The surface that this antibody Fv covered on its target, a DUF995 domain-containing protein from Roseobacteraceae, consisted mostly of strands rich in aromatic side chains, with charged residues among them and in adjoining loops. All structures and binding effects described here were computed rather than measured, and may be mistaken.

Target sequence: MQILNTVKWAAVAALMAGPILAQDQVWPDRDSDTLLSQSDLQDRLTGRTLVFFDGGTSAYKRDGTYQWTYAGGGDWHGMWRTMEGSVVCVDFITEVTRCDRIVESSDRLVVLTADGQRFPVKTTE

Starting binder: VH: EVQLVESGGGLVQPGKSLKLSCEASGFTFILYDMHWVRQAPGRGLESVAYISMFGDLIKYADAVKGRFTVSRDNAKNLLFLQMNILKSEDTAMYYCARGRWSNAYWGQGTMVTVSS VL: DIQMTQSPSSLPASLGDRVTINCQASQDIGIAVNWYQQKPGKAPKLLIYYADILQDGVPSRFSGSGSGRDSSFTISSLESEDIGSYYCQQSLDKLFTFGPGTKLEIK

Backbone model:
Amino acid sequence: MQILNTVKWAAVAALMAGPILAQDQVWPDRDSDTLLSQSDLQDRLTGRTLVFFDGGTSAYKRDGTYQWTYAGGGDWHGMWRTMEGSVVCVDFITEVTRCDRIVESSDRLVVLTADGQRFPVKTTE
Amino acid sequence: EVQLVESGGGLVQPGKSLKLSCEASGFTFILYDMHWVRQAPGRGLESVAYISMFGDLIKYADAVKGRFTVSRDNAKNLLFLQMNILKSEDTAMYYCARGRWSNAYWGQGTMVTVSS
Amino acid sequence: DIQMTQSPSSLPASLGDRVTINCQASQDIGIAVNWYQQKPGKAPKLLIYYADILQDGVPSRFSGSGSGRDSSFTISSLESEDIGSYYCQQSLDKLFTFGPGTKLEIK
């Protein structure tokens, strides 16, 4: 058995701690979406900044660091990694992990969130 | 299951203060921007306050600037609205809502009545 | 602040009608417009976000369109459960702003 440093949160969040999971996650895919292989996703994100329609940005840096930036200021830092199934995860410096699926649809990247939303990328820089 | 539960509403006299709470469950709270939205009886929706994931970006409606303060406790999954110098115009149902690009999830609301 | 206007303010319609509600922003907001339904005594419910993306679980008779300053929301064939108030919202700036609402009523 793994070490369990779960309090009441981790009684629930032990269901969510670790790799809960990309494999059981229901993503808001559409038939027109194209999943990227792990290596293709890695290539598409490395050294790039995704710009969203609200002006927020996700920067996937070559040194493996990640930066989220709000249009009005404020940012958040972490480390990014790709996974199978067109998934990218960010381990933030606050020790929380966020995973999203990124697909291609009609020559545009679209971020699919774990809570069931689709966010088209405005531009990739 | 995502749940947002507001509390702390009630009847209060003008000029007094009230603090609202919103308890979040069923999601990783720190990953989400949070909002307070109000609705006066028989009226439309009005955004009151916004707070980013870490609280480093905060916005207020002009009508409440200087009187209201939004804050969050990410360790306890709590969102707060401190309302000072309340006016009769602040009478409304107050909702907490979650989302970065929209208000996708809402609580049931807590009623604040400001009346002498 | 970005101001949102909405028309009509009240919309009587018959079951099966095609219903359209319009929204206009005080500046270019691109596709950063969302639509909500609110039934009496209930919290609002997101229907459409980013102009035309249906929120999960929302029936396909609801649709949206728009870019720039102008957007619209359509119910292709009105059903009795669609009665309520409808709000557009800009989400370009972080303090989101709502339109004044449209009350949809059966005629």

Numbering runs sequentially along each chain. Binder residues carry the prefix VH or VL; all others belong to the target. Each round was compared with the baseline, the best design up to that point.

With VL Y49->M + VL K94->R, predicted association was strongly disfavored relative to the baseline. The framework residue VL Y49 had lain against Q117 and F119 and hydrogen-bonded to the R118 backbone, while VL K94 in CDR-L3 had paired with D54. The variant could not be placed reliably on the target, so its contacts offered no explanation.

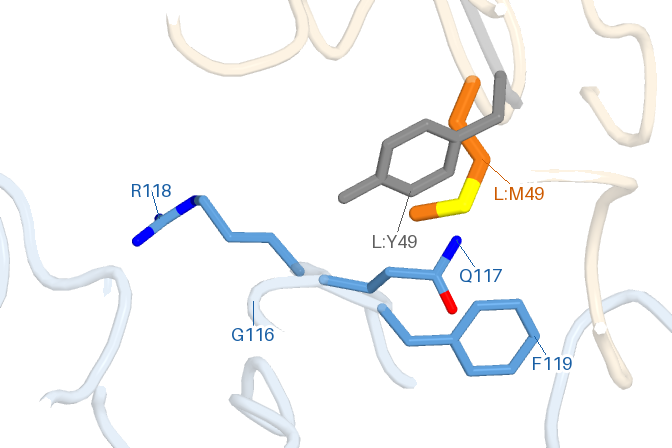
VL Y49->M near target G116, Q117, R118 and F119, with the old side chain gray, the new one orange and target residues blue. In every panel, a dashed line is a polar contact in that particular model; some don't hold up in repeat predictions, and the text doesn't count them.

For VH D56->S, the computed verdict was an improved binder, which became the baseline. The CDR-H2 aspartate had only grazed G74 and D75; serine settled against G74 and hydrogen-bonded to the D75 backbone. A small, neutral hydroxyl probably suited this spot better than a carboxylate beside another acid.

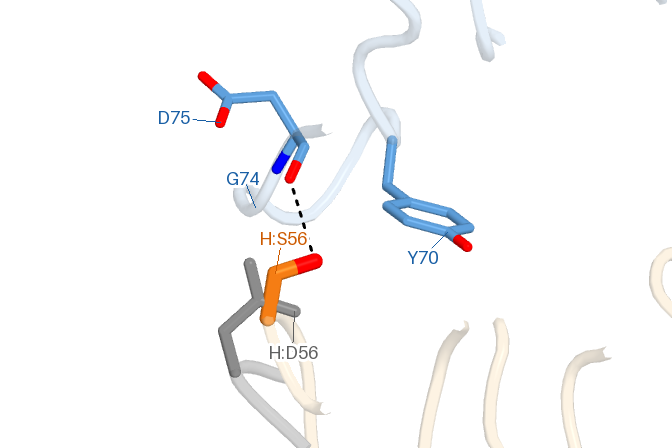
VH D56->S near target Y70, G74 and D75.

The VH I30->F variant underperformed the baseline in predicted binding. In CDR-H1, isoleucine had touched V96; phenylalanine also reached F92 and T94, and VH M53 gained contact with F92. The added contacts did not account for the loss.

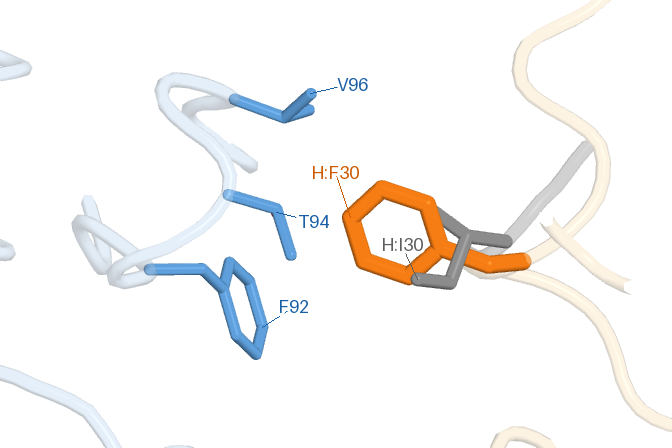
VH I30->F near target F92, T94 and V96.

Changed by VH W101->F + VL Y49->L, the binder was expected to bind far less strongly. In CDR-H3, phenylalanine retained contact with F52, D54 and F119 but lost tryptophan's hold on W68 and its hydrogen bond to D54. Leucine kept only F119, giving up Q117 and the R118 backbone bond. Both changes removed hydrogen-bonding groups, a plausible cost that could not be divided between them.

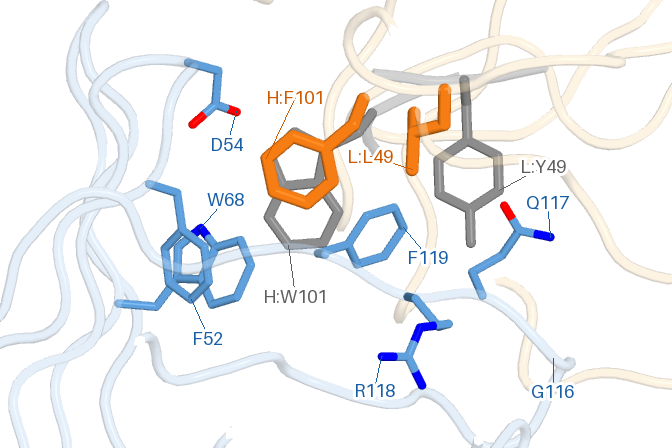
VH W101->F + VL Y49->L near target F52, D54, W68 and G116 through F119.

Benchmarked against the baseline, VH Y32->E + VL Y49->N ranked lower for predicted binding. The CDR-H1 tyrosine had rested on D115; glutamate formed a salt bridge with target R98 but brought its negative charge close to D115. Asparagine preserved the R118 backbone bond without covering Q117 or F119. Repulsion, lost packing or both may have outweighed the new bridge.

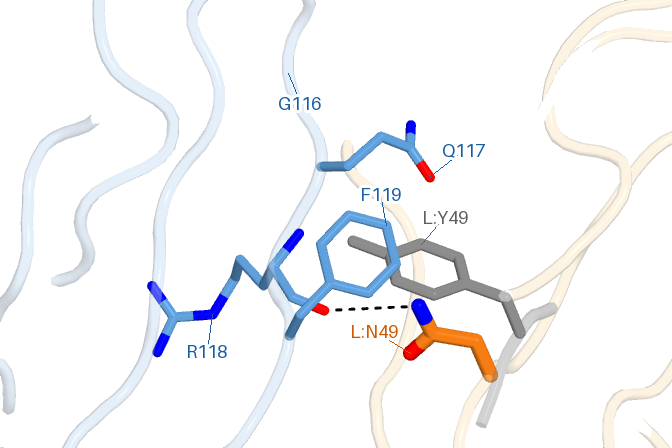
VL Y49->N near target G116, Q117, R118 and F119.

With VH R100->H, modelled association was on par with the baseline, which stood. In the baseline, this CDR-H3 arginine lay against W68, close to the like charge of target R98. Histidine kept W68, added Y70 and avoided that charge pairing, evidently to little net effect.

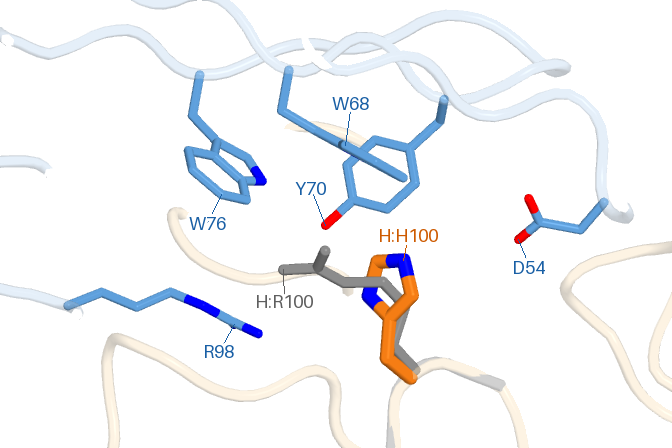
VH R100->H near target D54, W68, Y70, W76 and R98.

For VL K94->L, the predicted verdict was an equivalent binder, and lysine stayed. Leucine gave up the salt bridge to D54 but kept lysine's contact with Y70, while VH R100 shifted from W68 to Y70. The bridge therefore seemed dispensable, perhaps because an exposed ion pair barely repays the water it displaces.

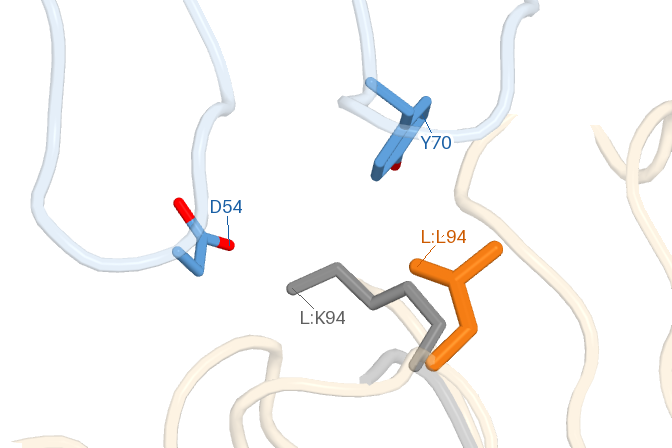
VL K94->L near target D54 and Y70.

The VL A32->L variant paralleled the baseline in computed binding and was not retained. Alanine in CDR-L1 had made no lasting target contact; leucine reached F53 and D54, while VH Y32 lost D115. The extra bulk was apparently tolerated without reward.

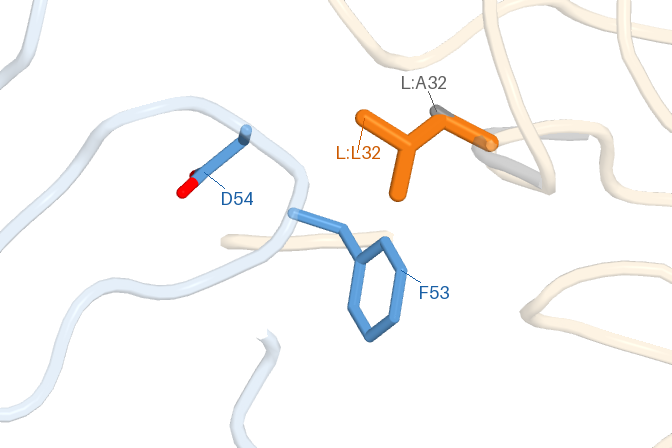
VL A32->L near target F53 and D54.

Changed by VH R100->H + VH W101->R, the binder was predicted to bind more strongly, and both changes entered the baseline. Histidine now hydrogen-bonded to target R98. Arginine kept tryptophan's packing on F52, D54 and F119 and replaced the hydrogen bond to D54 with a salt bridge; neither new residue held W68. Arginine's long stem and flat, charged tip can suit an acid flanked by aromatic rings. Since histidine alone had been neutral, the gain probably came from arginine or from the two acting together.

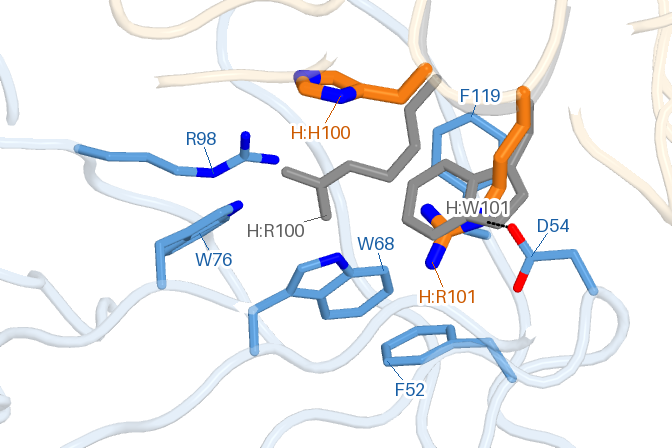
VH R100->H + VH W101->R near target F52, D54, W68, W76, R98 and F119.

Set against this baseline, VH I30->T + VH M53->F ranked far lower for predicted binding. Isoleucine had packed against T94 and V96, whereas threonine merely brushed W76 and V96. In CDR-H2, phenylalanine extended methionine's W76 contact to W68 and Y70, but VH F54 lost F92 and VH S56 lost its backbone bond. The rigid ring may have displaced its loop, though weaker packing by threonine could also have contributed.

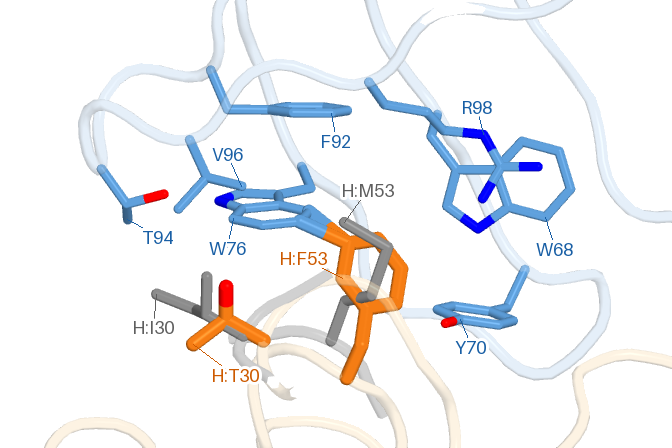
VH I30->T + VH M53->F near target W68, Y70, W76, F92, T94, V96 and R98.

With VH L31->V + VL Y50->R, computed association was heavily disfavored relative to the baseline. The CDR-H1 leucine had nestled against F92, V96 and target R98, and the CDR-L2 tyrosine against F53, F119 and P120. No dependable bound arrangement emerged. Shortening one side chain and charging the other might each have spoiled a largely nonpolar fit, but this remained conjecture.

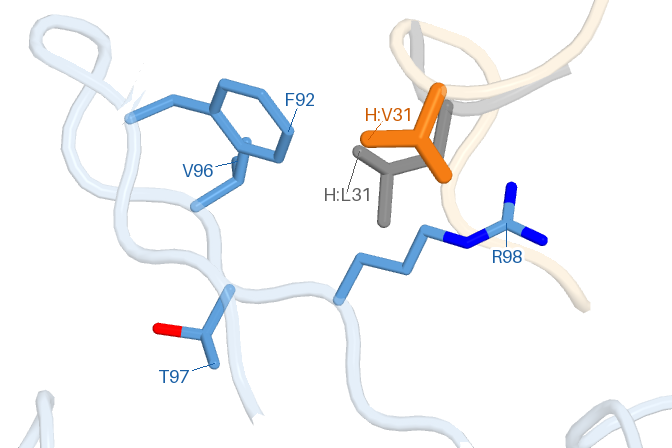
VH L31->V, laid onto the earlier design's pose, near target F92, V96, T97 and R98.

For VH S52->M + VH F54->G, the modelled verdict was an impaired binder. In CDR-H2, methionine kept serine's contact with Y70 and added G74, but glycine scarcely reached W76, where phenylalanine had covered both W76 and F92. VH S56 also lost its backbone bond, and VH L57 left Y70. Removing the ring was a likely cost, although crowding by methionine could not be excluded.

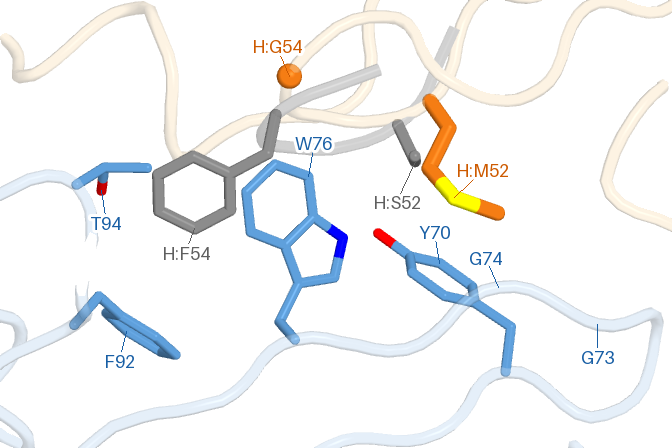
VH S52->M + VH F54->G near target Y70, G73, G74, W76, F92 and T94.

The VH S56->I + VL I31->L variant fell short of the baseline in predicted binding. Isoleucine traded serine's bond to the D75 backbone for packing on W76, and VH S52 and VH L57 moved from Y70 to W76. In CDR-L1, leucine touched F53 just as its predecessor had. The contacts thus pointed toward the rearranged CDR-H2, without isolating it as the cause.

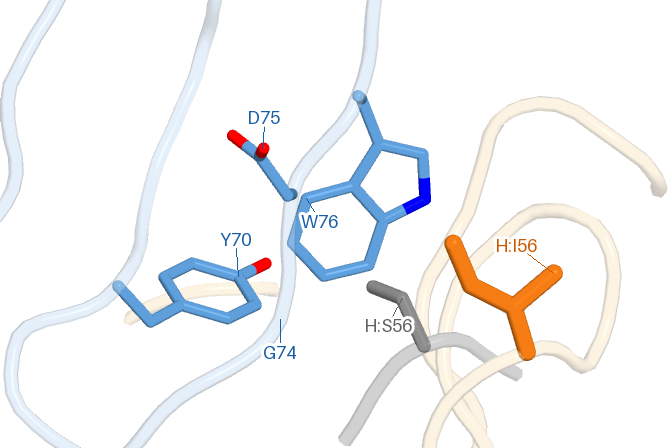
VH S56->I near target Y70, G74, D75 and W76.

Changed by VL G30->D + VL Y50->W, the binder was expected to bind more strongly, and the pair was kept. Glycine in CDR-L1 had no steady partner; aspartate formed a salt bridge with K122. Tryptophan retained F53, F119 and P120 and spread onto F52 and D54. VL I53 gained P120, while VH S102 lost a hydrogen bond to Q117. Complementary charge and a broader ring were both plausible contributors.

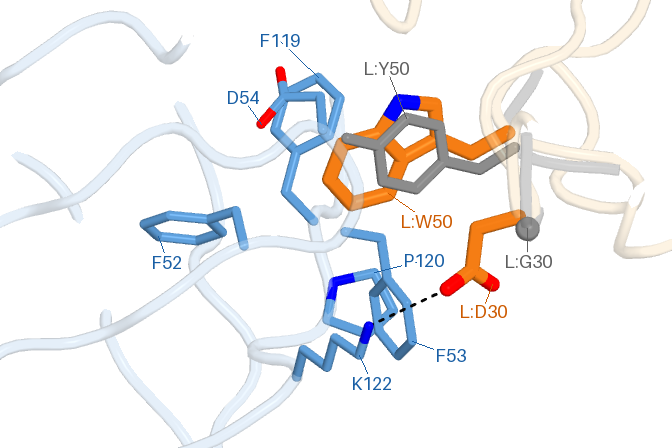
VL G30->D + VL Y50->W near target F52, F53, D54, F119, P120 and K122.

The best design overall carried VH D56->S + VH R100->H + VH W101->R + VL G30->D + VL Y50->W. Its interface was modelled with confidence, and its predicted binding far exceeded that of the starting binder.

Final binder: VH: EVQLVESGGGLVQPGKSLKLSCEASGFTFILYDMHWVRQAPGRGLESVAYISMFGSLIKYADAVKGRFTVSRDNAKNLLFLQMNILKSEDTAMYYCARGHRSNAYWGQGTMVTVSS VL: DIQMTQSPSSLPASLGDRVTINCQASQDIDIAVNWYQQKPGKAPKLLIYWADILQDGVPSRFSGSGSGRDSSFTISSLESEDIGSYYCQQSLDKLFTFGPGTKLEIK

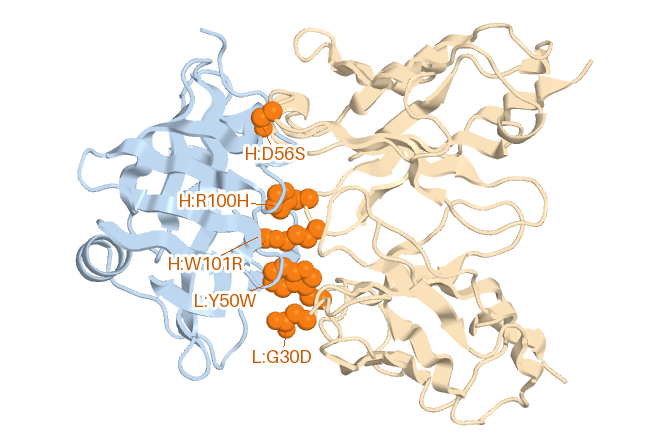
The whole final complex, with the target pale blue, the binder pale orange and side chains that differ from the start as orange spheres.

The predictions favored covering two aromatic regions of this target. Around Y70, W76, F92 and V96, they favored hydrophobic VH I30, VH L31, VH M53 and VH F54, with a small hydroxyl at VH 56 for the D75 backbone. Around F52, F53, F119 and P120, they favored a broad ring at VL 50 and tyrosine at VL 49, which combined packing with a backbone hydrogen bond. Opposite charges completed the preferred interface: VH R101 at D54, VL D30 at K122 and the unchanged VH R98 at D115. VH 100, VL 32 and VL 94 tolerated the alternatives tried.

The predictions argued against phenylalanine at VH 30 and, less directly because those changes came in pairs, against replacing VL Y49, stripping CDR-H2 of its ring or hydroxyl, or placing an acid beside D115. Extra contact alone was a poor guide; the favored designs added well-matched polar partners while keeping most of the existing packing.